An antibody Fv against a MurR/RpiR family transcriptional regulator from Rhizobium

The target is a MurR/RpiR family transcriptional regulator from Rhizobium, and the sequence used here may be only one domain of it. Proteins of this family typically bind DNA through an N-terminal helix-turn-helix domain. No binding experiment stands behind what follows: the structures and the effects on binding are all computed by models.

Target sequence: MTEAHAELTGRMLDADFWMRVRCRHDGCFAPLAKLAAEHPDVFAFESGLQIAKRCQTSQTTVVRFAHHLGFEGFSQMKRAFRLALRSRIRAIN

The site is mostly helical. One part runs from Pro40 to Phe45, and another, from Phe74 to Ile92, supplies much of the rest. It mixes greasy side chains (Phe45, Leu85, Ile89, Ile92) with a dense set of basic ones (Lys78, Arg79, Arg82, Arg86, Arg90), while Asp41 adds a local negative charge.

The binder is an antibody Fv, a heavy and a light variable domain, each numbered sequentially along its own chain.

Starting design, heavy then light: VH: EVQLLESGGGLVQPGGSLRLSCAASGFTLRYSLMSWVRQAPGKGLEWVSAILNLYTNAYYADSVKGRFTISRDNSKNTLYLQMNSLRAEDTAVYYCARDYGGNFGAFALWGRGTLVTVSS VL: QSVLTQPPSVSAAPGQKVTISCSGSSSNIGDNEVSWYQQLPGTAPKLLIYDDSKRPSGIPDRFSGSKSGTSATLGITGLQTGDEADYYCGTHDDSGDVLVFGGGTKLTVL

Structure prediction before any mutation:
Amino acid sequence: MTEAHAELTGRMLDADFWMRVRCRHDGCFAPLAKLAAEHPDVFAFESGLQIAKRCQTSQTTVVRFAHHLGFEGFSQMKRAFRLALRSRIRAIN
Amino acid sequence: EVQLLESGGGLVQPGGSLRLSCAASGFTLRYSLMSWVRQAPGKGLEWVSAILNLYTNAYYADSVKGRFTISRDNSKNTLYLQMNSLRAEDTAVYYCARDYGGNFGAFALWGRGTLVTVSS
Amino acid sequence: QSVLTQPPSVSAAPGQKVTISCSGSSSNIGDNEVSWYQQLPGTAPKLLIYDDSKRPSGIPDRFSGSKSGTSATLGITGLQTGDEADYYCGTHDDSGDVLVFGGGTKLTVL
């Protein structure tokens, strides 16, 4: 995992980060950024098809969202959400 | 000491309902990824359901979607599995399991299991 | 129908080593961390390996895990009669059920 991906993983649960993503990217990515801010567990556990359904968008848009954030694809983004949640849970415990 | 203890298993007819409980001690349930995992007699492990207490979503295997509901009561530090419309193929020992420190799907703490038998 | 395939059984003599394979796909083992469990007769499963190759505290280093592509391997060296058990791999599956287990492998120590 690169240094850039490690920094992004640390911000995956930060609501202000996702608010800025949502504000910069009107239209197709705004619902995805909102979902990430409110329910990062959905991104950590659900398929790209299920996420697309929740956001009333296409699976292709979910993949483009991952690319926009600097990931190579959906699976890498999903793993980053799991790692961010891992860090959060460890910090609480 | 950290423990999980399942209860509520028993014999039930097809179409019936049963509620399993998992009492947690030595840790706070609300900060853990918790799962139900079942094992039919002489068979392998099958994941059933999970809940991450930081958020409101619950997750289910396709084989139980619409029939089973996972929930928790944080005041009692207890995880539940409500099982409805039971079928013979739901016969299994049901384990409650806790995730290993945020490793999502790496379960280090298991209860002893509770047997559910669905038979006429 | 298990999406993760394990051999039904393996066997070896005390002191020897064995490997147990777990074959999956890009949507599970390929992109996700693999865990391994030991289940002694009449007991609950016990976590042996997480994050593909890491051991929880208390698991001896004669248990090892590795992953290549869409396959994972549990290695056990210095076999003891107490290692006779069922062994399961587990991982996330990005396309089906959230968590999946392999069908299990019975290890016999002769």
């Amino acid at each position: 995992m690169t240094e850039a991906h490690a920094e992004l993983t640390g911000r995956m649960l930060d609501a202000d980060f996702w608010m800025r993503v949502r504000c910069r990217h009107d239209g197709c990515f705004a619902p995805l950024a909102k979902l990430a801010a409110e329910h990062p567990d959905v991104f950590a556990f659900e398929s790209g098809l299920q996420i697309a359904k929740r956001c009333q968008t296409s699976q292709t848009t979910v993949v483009r969202f991952a690319h926009h954030l600097g990931f190579e694809g959906f699976s890498q983004m999903k793993r980053a959400f799991r790692l961010a949640l891992r860090s959060r849970i460890r910090a609480i415990n | 000491e950290v423990q999980l203890l399942e209860s509520g298993g028993g014999l039930v007819q097809p179409g019936g309902s049963l509620r399993l409980s998992c009492a947690a001690s030595g840790f706070t349930l609300r900060y853990s990824l918790m799962s139900w995992v079942r094992q039919a007699p002489g068979k392998g492990l099958e994941w059933v359901s999970a809940i991450l207490n930081l958020y409101t979503n619950a997750y289910y295997a396709d084989s139980v979607k619409g029939r089973f509901t996972i929930s928790r009561d944080n005041s009692k530090n207890t995880l539940y599995l409500q099982m409805n419309s039971l079928r013979a193929e739901d016969t299994a020992v049901y384990y409650c399991a806790r995730d290993y420190g945020g490793n999502f799907g790496a379960f280090a703490l298991w209860g002893r299991g509770t047997l559910v038998t669905v038979s006429s | 129908q298990s999406v993760l395939t394990q051999p039904p059984s393996v066997s070896a003599a005390p002191g020897q080593k064995v490997t147990i394979s777990c074959s999956g796909s890009s949507s599970n083992i390929g992109d996700n961390e693999v865990s391994w469990y030991q289940q002694l007769p009449g007991t609950a499963p016990k976590l042996l390996i997480y994050d593909d190759s890491k051991r929880p505290s208390g698991i001896p280093d004669r248990f090892s895990g590795s992953k290549s592509g869409t396959s994972a391997t549990l290695g056990i060296t210095g076999l003891q009669t107490g290692d006779e058990a069922d062994y399961y791999c587990g991982t996330h599956d990005d396309s089906g059920d959230v968590l999946v287990f392999g069908g299990g492998t019975k290890l016999t120590v002769l």

In the starting model, the heavy chain covers Asp41, Phe45, Leu85 and Ile89 with its second and third CDRs and reaches Ile92 with Tyr31 and Leu54. The light chain faces the basic side, where Glu33 forms salt bridges with Arg79 and Arg82, and Asp51 forms one with Arg86.

The first variant carries two mutations: glutamate in place of heavy Gly102, in CDR-H3, and tyrosine in place of light Asp94, in CDR-L3. Gly102 makes a backbone hydrogen bond to target Arg86; Asp94 hydrogen-bonds to Ser75 and lies against Lys78. Binding affinity following the two mutations is predicted to turn out lower, so the starting design remains the running best. The model cannot place either new side chain reliably, so there are no new contacts to read. One possible reason is size, since glutamate puts a sizeable side chain where glycine has none, but the pair was tested together and the blame cannot be assigned.

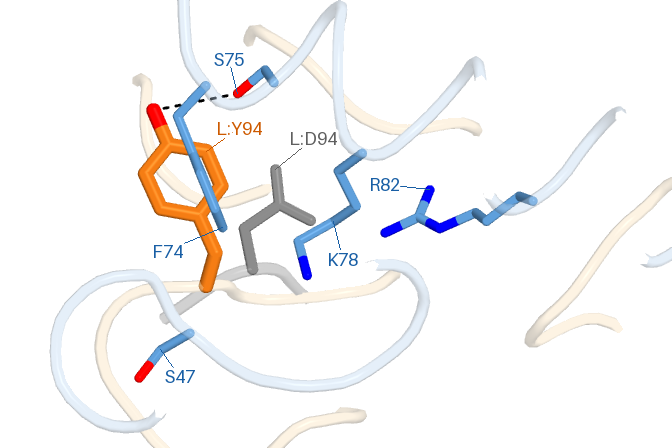
Light Asp94 (gray) and the tyrosine that replaces it (orange), with target residues Ser47, Phe74, Ser75, Lys78 and Arg82 in blue. Each close-up shows one of several predicted models, with close polar atoms joined by dashes; the text follows the consensus of the predictions, so the two can differ.

The next variant puts aspartate in place of heavy Asn103 and glycine in place of light Asp31. Asn103, in CDR-H3, hydrogen-bonds to Arg90, while Asp31, in CDR-L1, hydrogen-bonds to Ser75 and rests against it. Engagement of the target by this variant is predicted to persist essentially unchanged, and neither mutation is kept. Asp103 now forms salt bridges with Arg86 and Arg90, as its negative charge would suggest, while Gly31 only grazes Arg79 and Arg82. The backbone hydrogen bond from heavy Gly102 to Arg86 and the contact of light Asp94 with Lys78 disappear, which may offset the new salt bridges.

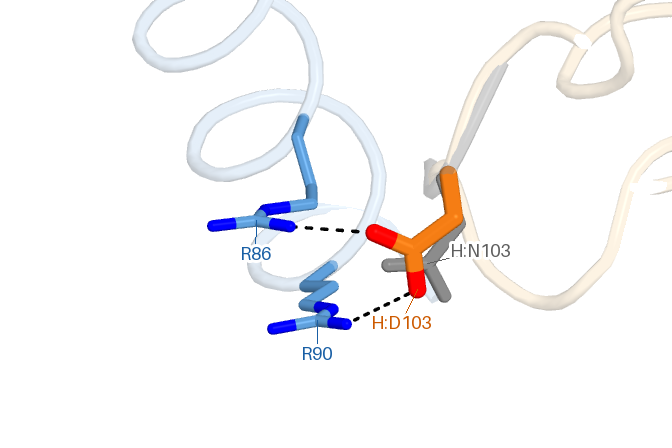
Heavy Asn103 replaced by aspartate, shown with target residues Arg86 and Arg90.

A single mutation follows: glycine in place of light Ser95, in CDR-L3. The serine has no steady contact with the target. Following this mutation, the binder is expected to bind the target more tightly, by a plain margin, and the variant becomes the running best. Gly95 makes only a light touch on Ser47. Elsewhere, heavy Asn103 loses its hydrogen bond to Arg90, heavy Phe104 its packing on Arg86, and light Asp51 its salt bridge with Arg86. The contacts therefore do not explain the gain.

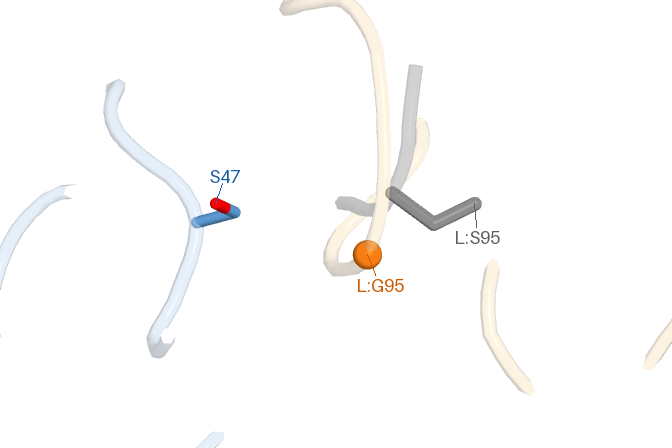
Light Ser95 replaced by glycine, shown with target residue Ser47.

Next come valine in place of heavy Leu33 and alanine in place of heavy Phe104. Leu33, in CDR-H1, packs against Phe45; Phe104, in CDR-H3, covers Phe45, Arg82, Leu85 and Ile89. Binding affinity following this double mutation is predicted to turn out far lower, and the running best stands. Neither new residue is placed with confidence. Both replacements are smaller, so a loss of buried greasy surface is a reasonable inference, though the two effects cannot be separated.

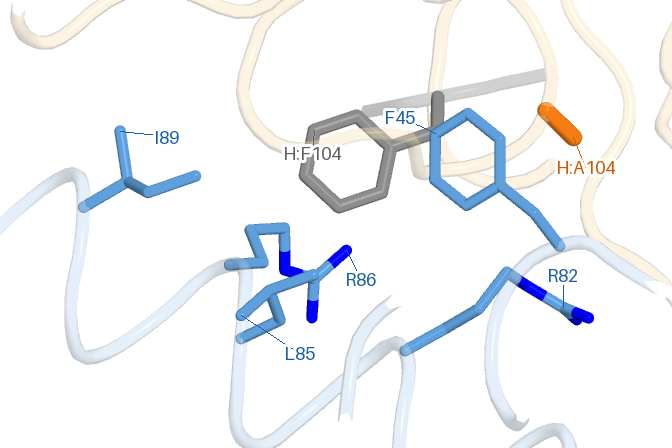
Heavy Phe104 replaced by alanine, shown with target residues Phe45, Arg82, Leu85, Arg86 and Ile89.

The following variant has serine in place of heavy Gly102, which in the running best makes only slight contact with Arg86. Engagement of the target by the serine variant is predicted to wane, and glycine stays. Ser102 does make a backbone hydrogen bond to Arg86, Phe104 regains contact with Arg86, and light His92 now packs on Phe45, while light Asp31 loses its hydrogen bond to Ser75. This contact list looks no poorer than before, so it does not account for the drop. A tentative reading is that even a small side chain is unwelcome here.

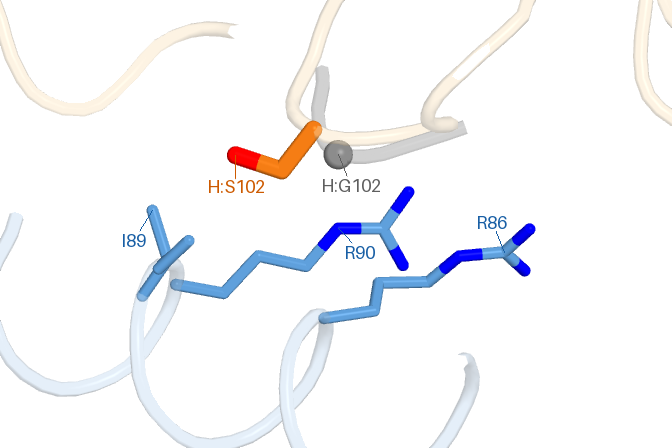
Heavy Gly102 replaced by serine, shown with target residues Arg86, Ile89 and Arg90.

Tyrosine in place of heavy Leu52 is next. This CDR-H2 leucine packs on Phe45 and Ile89. Following the mutation, the binder is predicted to bind the target far less tightly than the running best, which is retained. Oddly, Tyr52 touches more of the target, reaching Asp41 and Leu85 as well as the two original partners. Polar contacts to Arg82 and Arg86 also appear elsewhere. The contacts do not explain the loss; the larger, more polar side chain may simply carry a cost that they do not show.

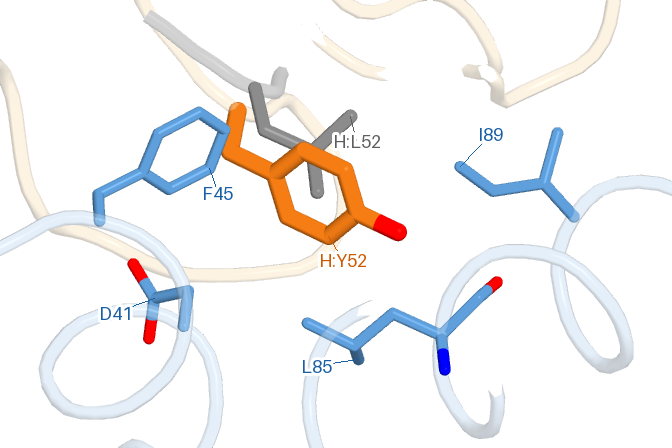
Heavy Leu52 replaced by tyrosine, shown with target residues Asp41, Phe45, Leu85 and Ile89.

Attention returns to heavy Phe104, now with tyrosine in its place. The phenylalanine still sits over Phe45, Arg82, Leu85 and Ile89. Binding affinity following this mutation is predicted to turn out far lower, and phenylalanine stays. The model gives no reliable placement for Tyr104. The two side chains differ by one hydroxyl, so the likely problem is a polar group among largely greasy neighbors.

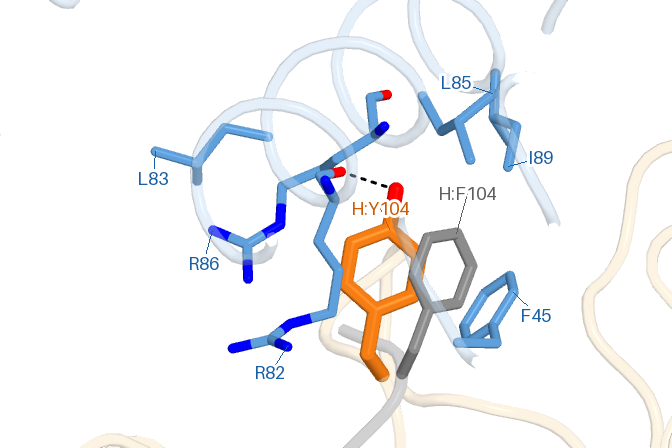
Heavy Phe104 replaced by tyrosine, shown with target residues Phe45, Arg82, Leu83, Leu85, Arg86 and Ile89.

Another double variant changes CDR-H2, with alanine in place of heavy Leu54 and leucine in place of heavy Asn57. Leu54 lightly touches Arg88, Ile89 and Ile92, and Asn57 hydrogen-bonds to His39 and Asp41. Engagement of the target by this variant is predicted to wane, so neither mutation is carried forward. The binder shifts on the site. Ala54 loses steady contact, Leu57 merely brushes Asp41, Val42 and Arg54, and Tyr55 no longer packs on Leu85. Leucine's side chain cannot replace asparagine's hydrogen bonds, which probably contributes, but the loss of bulk at 54 may matter too.

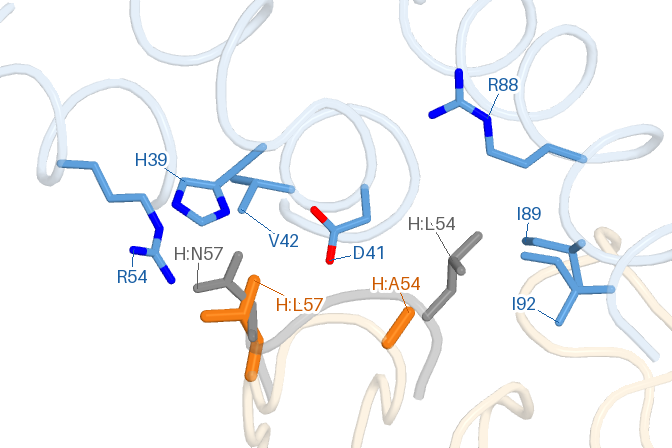
Heavy Leu54 replaced by alanine and heavy Asn57 by leucine, shown with target residues His39, Asp41, Val42, Arg54, Arg88, Ile89 and Ile92.

The next pair is phenylalanine in place of heavy Tyr55 and serine in place of light Gly96. Tyr55, in CDR-H2, lies across Pro40, Asp41 and Leu85; Gly96, in CDR-L3, barely meets Ser47. Following these mutations, the binder is predicted to bind the target far less tightly, and the running best is unchanged. Neither new residue has a trustworthy position. Phenylalanine lacks tyrosine's hydroxyl, which might matter beside the polar Asp41, but the light-chain mutation could share the blame.

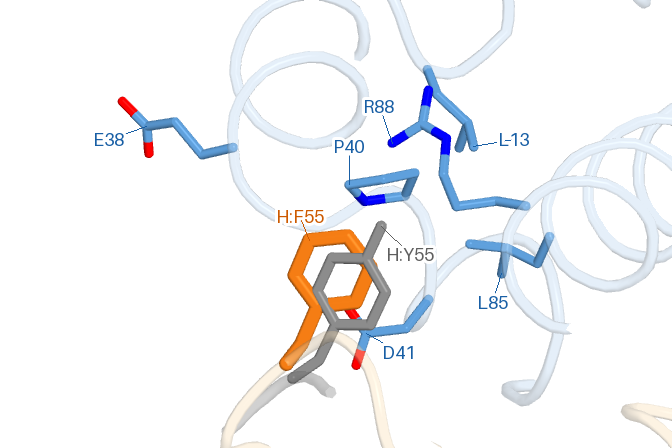
Heavy Tyr55 replaced by phenylalanine, shown with target residues Leu13, Glu38, Pro40, Asp41, Leu85 and Arg88.

Leucine in place of heavy Phe104 is then combined with glycine in place of light Asp31. Phe104 has the same greasy contacts as before, and Asp31 hydrogen-bonds to Ser75. Binding affinity following this pair is predicted to turn out plainly higher, so both mutations enter the running best. Leu104 keeps all of Phe104's partners and adds Arg86. Gly31 only skims Arg79 and Arg82, but light Glu33 gains salt bridges with Arg82 and Arg86, and light Asp51 gains one with Arg86. These added charge pairs are a plausible source of the gain, though which mutation brings them about is unresolved.

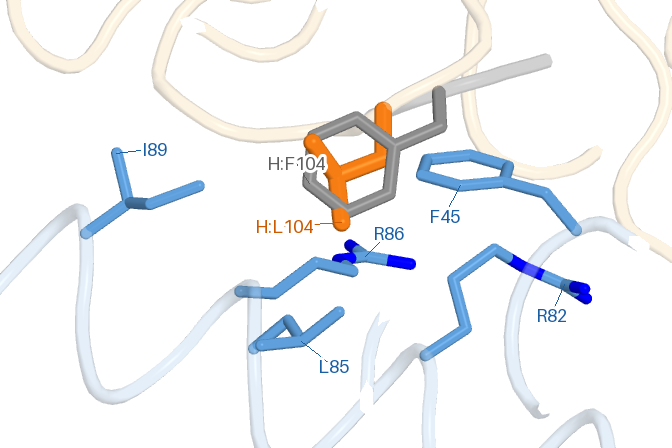
Heavy Phe104 replaced by leucine, shown with target residues Phe45, Arg82, Leu85, Arg86 and Ile89.

On this new background, phenylalanine takes the place of light His92, a CDR-L3 residue that packs on Phe45 and Arg82. Engagement of the target by the phenylalanine variant is predicted to wane, and histidine is kept. Phe92 covers the same two residues. Light Asp94 gains a salt bridge with Arg82, but light Glu33 loses its own, and heavy Asn57 no longer packs on Asp41. Histidine's polarity may suit the neighborhood of Arg82 better than a purely greasy ring.

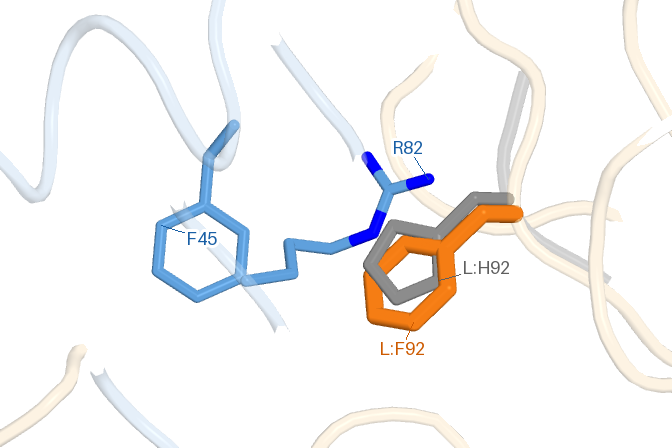
Light His92 replaced by phenylalanine, shown with target residues Phe45 and Arg82.

The next variant has asparagine in place of heavy Tyr55 and histidine in place of light Asp94. Tyr55 still spans Pro40, Asp41 and Leu85, and Asp94 still bonds to Ser75 and rests on Lys78. Following these mutations, the binder is predicted to bind the target far less tightly, and both original residues remain. Neither replacement can be placed confidently. Asparagine is smaller and has no aromatic ring, so lost coverage at 55 is a fair guess, but position 94 changed at the same time.

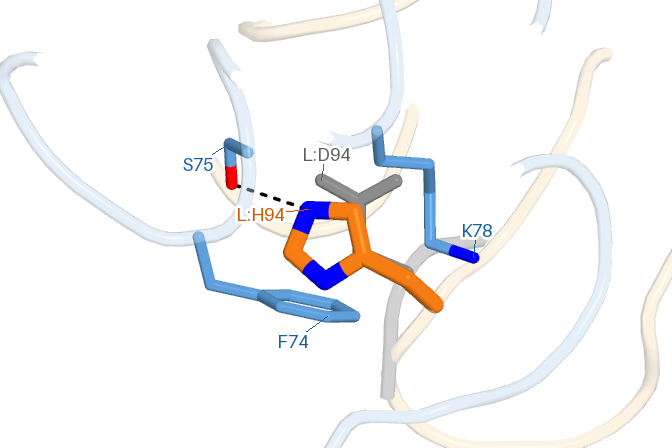
Light Asp94 replaced by histidine, shown with target residues Phe74, Ser75 and Lys78.

Two tyrosines come next, one in place of light Asp94 and one in place of light Val98, which packs on Phe45 from CDR-L3. Binding affinity following this pair is predicted to turn out about the same, and the running best keeps Asp94 and Val98. Tyr94 lies on Ser75 and Lys78, and Tyr98 covers Phe45 and Arg82. On the heavy chain, Asn57 loses its packing on Asp41, and Tyr59 its hydrogen bonds to the backbone of Asp41 and Val42. The added aromatic surface may be offset by these losses.

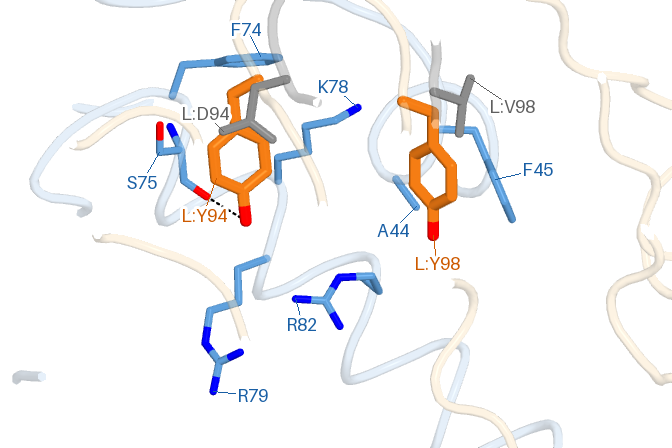
Light Asp94 and light Val98 each replaced by tyrosine, shown with target residues Ala44, Phe45, Phe74, Ser75, Lys78, Arg79 and Arg82.

The following variant puts arginine in place of heavy Leu29, in CDR-H1, and serine in place of heavy Asn103. Leu29 has no steady contact with the target, and Asn103 lightly touches Arg86 and Arg90. Engagement of the target by this variant is predicted to intensify by a plain margin, and both mutations are carried forward. Arg29 just reaches Asn93, Ser103 keeps the same light touches as asparagine, and heavy Tyr31 gains a backbone hydrogen bond to Asn93. That bond may help, but the contacts are too modest to explain the gain fully or to divide it between the mutations.

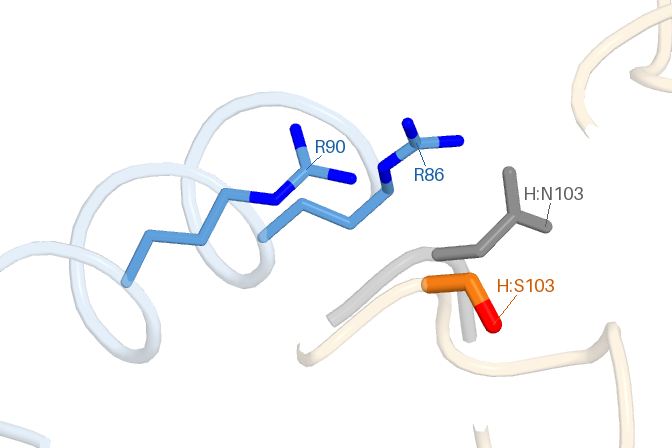
Heavy Asn103 replaced by serine, shown with target residues Arg86 and Arg90.

Finally, histidine replaces light Gly95, which grazes Ser47. Following this mutation, the binder is predicted to bind the target about as tightly as the running best, so glycine stays. His95 adds light touches on Phe74 and Ser75, light Asp51 gains a salt bridge with Arg90, and light Asp94 packs on Ser75. The extra contacts bring no predicted benefit, perhaps because those of the histidine itself are so slight.

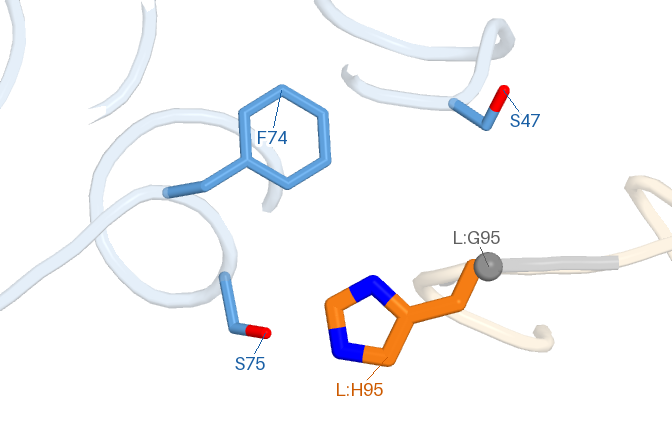
Light Gly95 replaced by histidine, shown with target residues Ser47, Phe74 and Ser75.

The overall best is therefore the variant with heavy Arg29, Ser103 and Leu104 and light Gly31 and Gly95. Its predicted binding is far stronger than that of the starting design, and its interface is modelled with confidence.

Final design, heavy then light: VH: EVQLLESGGGLVQPGGSLRLSCAASGFTRRYSLMSWVRQAPGKGLEWVSAILNLYTNAYYADSVKGRFTISRDNSKNTLYLQMNSLRAEDTAVYYCARDYGGSLGAFALWGRGTLVTVSS VL: QSVLTQPPSVSAAPGQKVTISCSGSSSNIGGNEVSWYQQLPGTAPKLLIYDDSKRPSGIPDRFSGSKSGTSATLGITGLQTGDEADYYCGTHDDGGDVLVFGGGTKLTVL

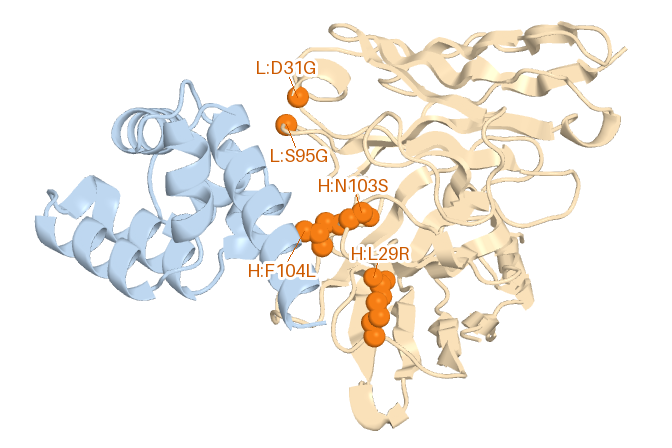
The whole final complex, with the target in pale blue, the binder in pale orange, and the side chains that differ from the start as orange spheres.

Taken together, the predictions favor a binder that treats this site as a greasy patch beside a basic one. On the heavy chain, position 104 wants a purely greasy side chain over Phe45, Leu85 and Ile89: leucine does well, albeit alongside a second mutation, tyrosine does very badly, and alanine fails in company with another change. Leucine suits position 52, where tyrosine is strongly disfavored. Tyrosine at 55 is worth keeping, since both variants that lose it fare far worse, though each carried a second mutation. Asparagine at 57 and tyrosine at 59 supply hydrogen bonds around Asp41, and Tyr31 and Leu54 cover Ile92. Position 102 is best left as glycine.

On the light chain, Glu33 and Asp51 provide the negative charge that Arg82 and Arg86 call for; neither was varied, so their value is inferred from contacts alone. Histidine at 92 is preferred to phenylalanine, and glycine at 95 to serine. Position 94 is less clear, because tyrosine there is tolerated in one pairing and not in another. What to avoid is a hydroxyl in the greasy center, the loss of Tyr55, and any side chain at heavy 102. More contacts alone are no guide, as the tyrosine at heavy 52 shows.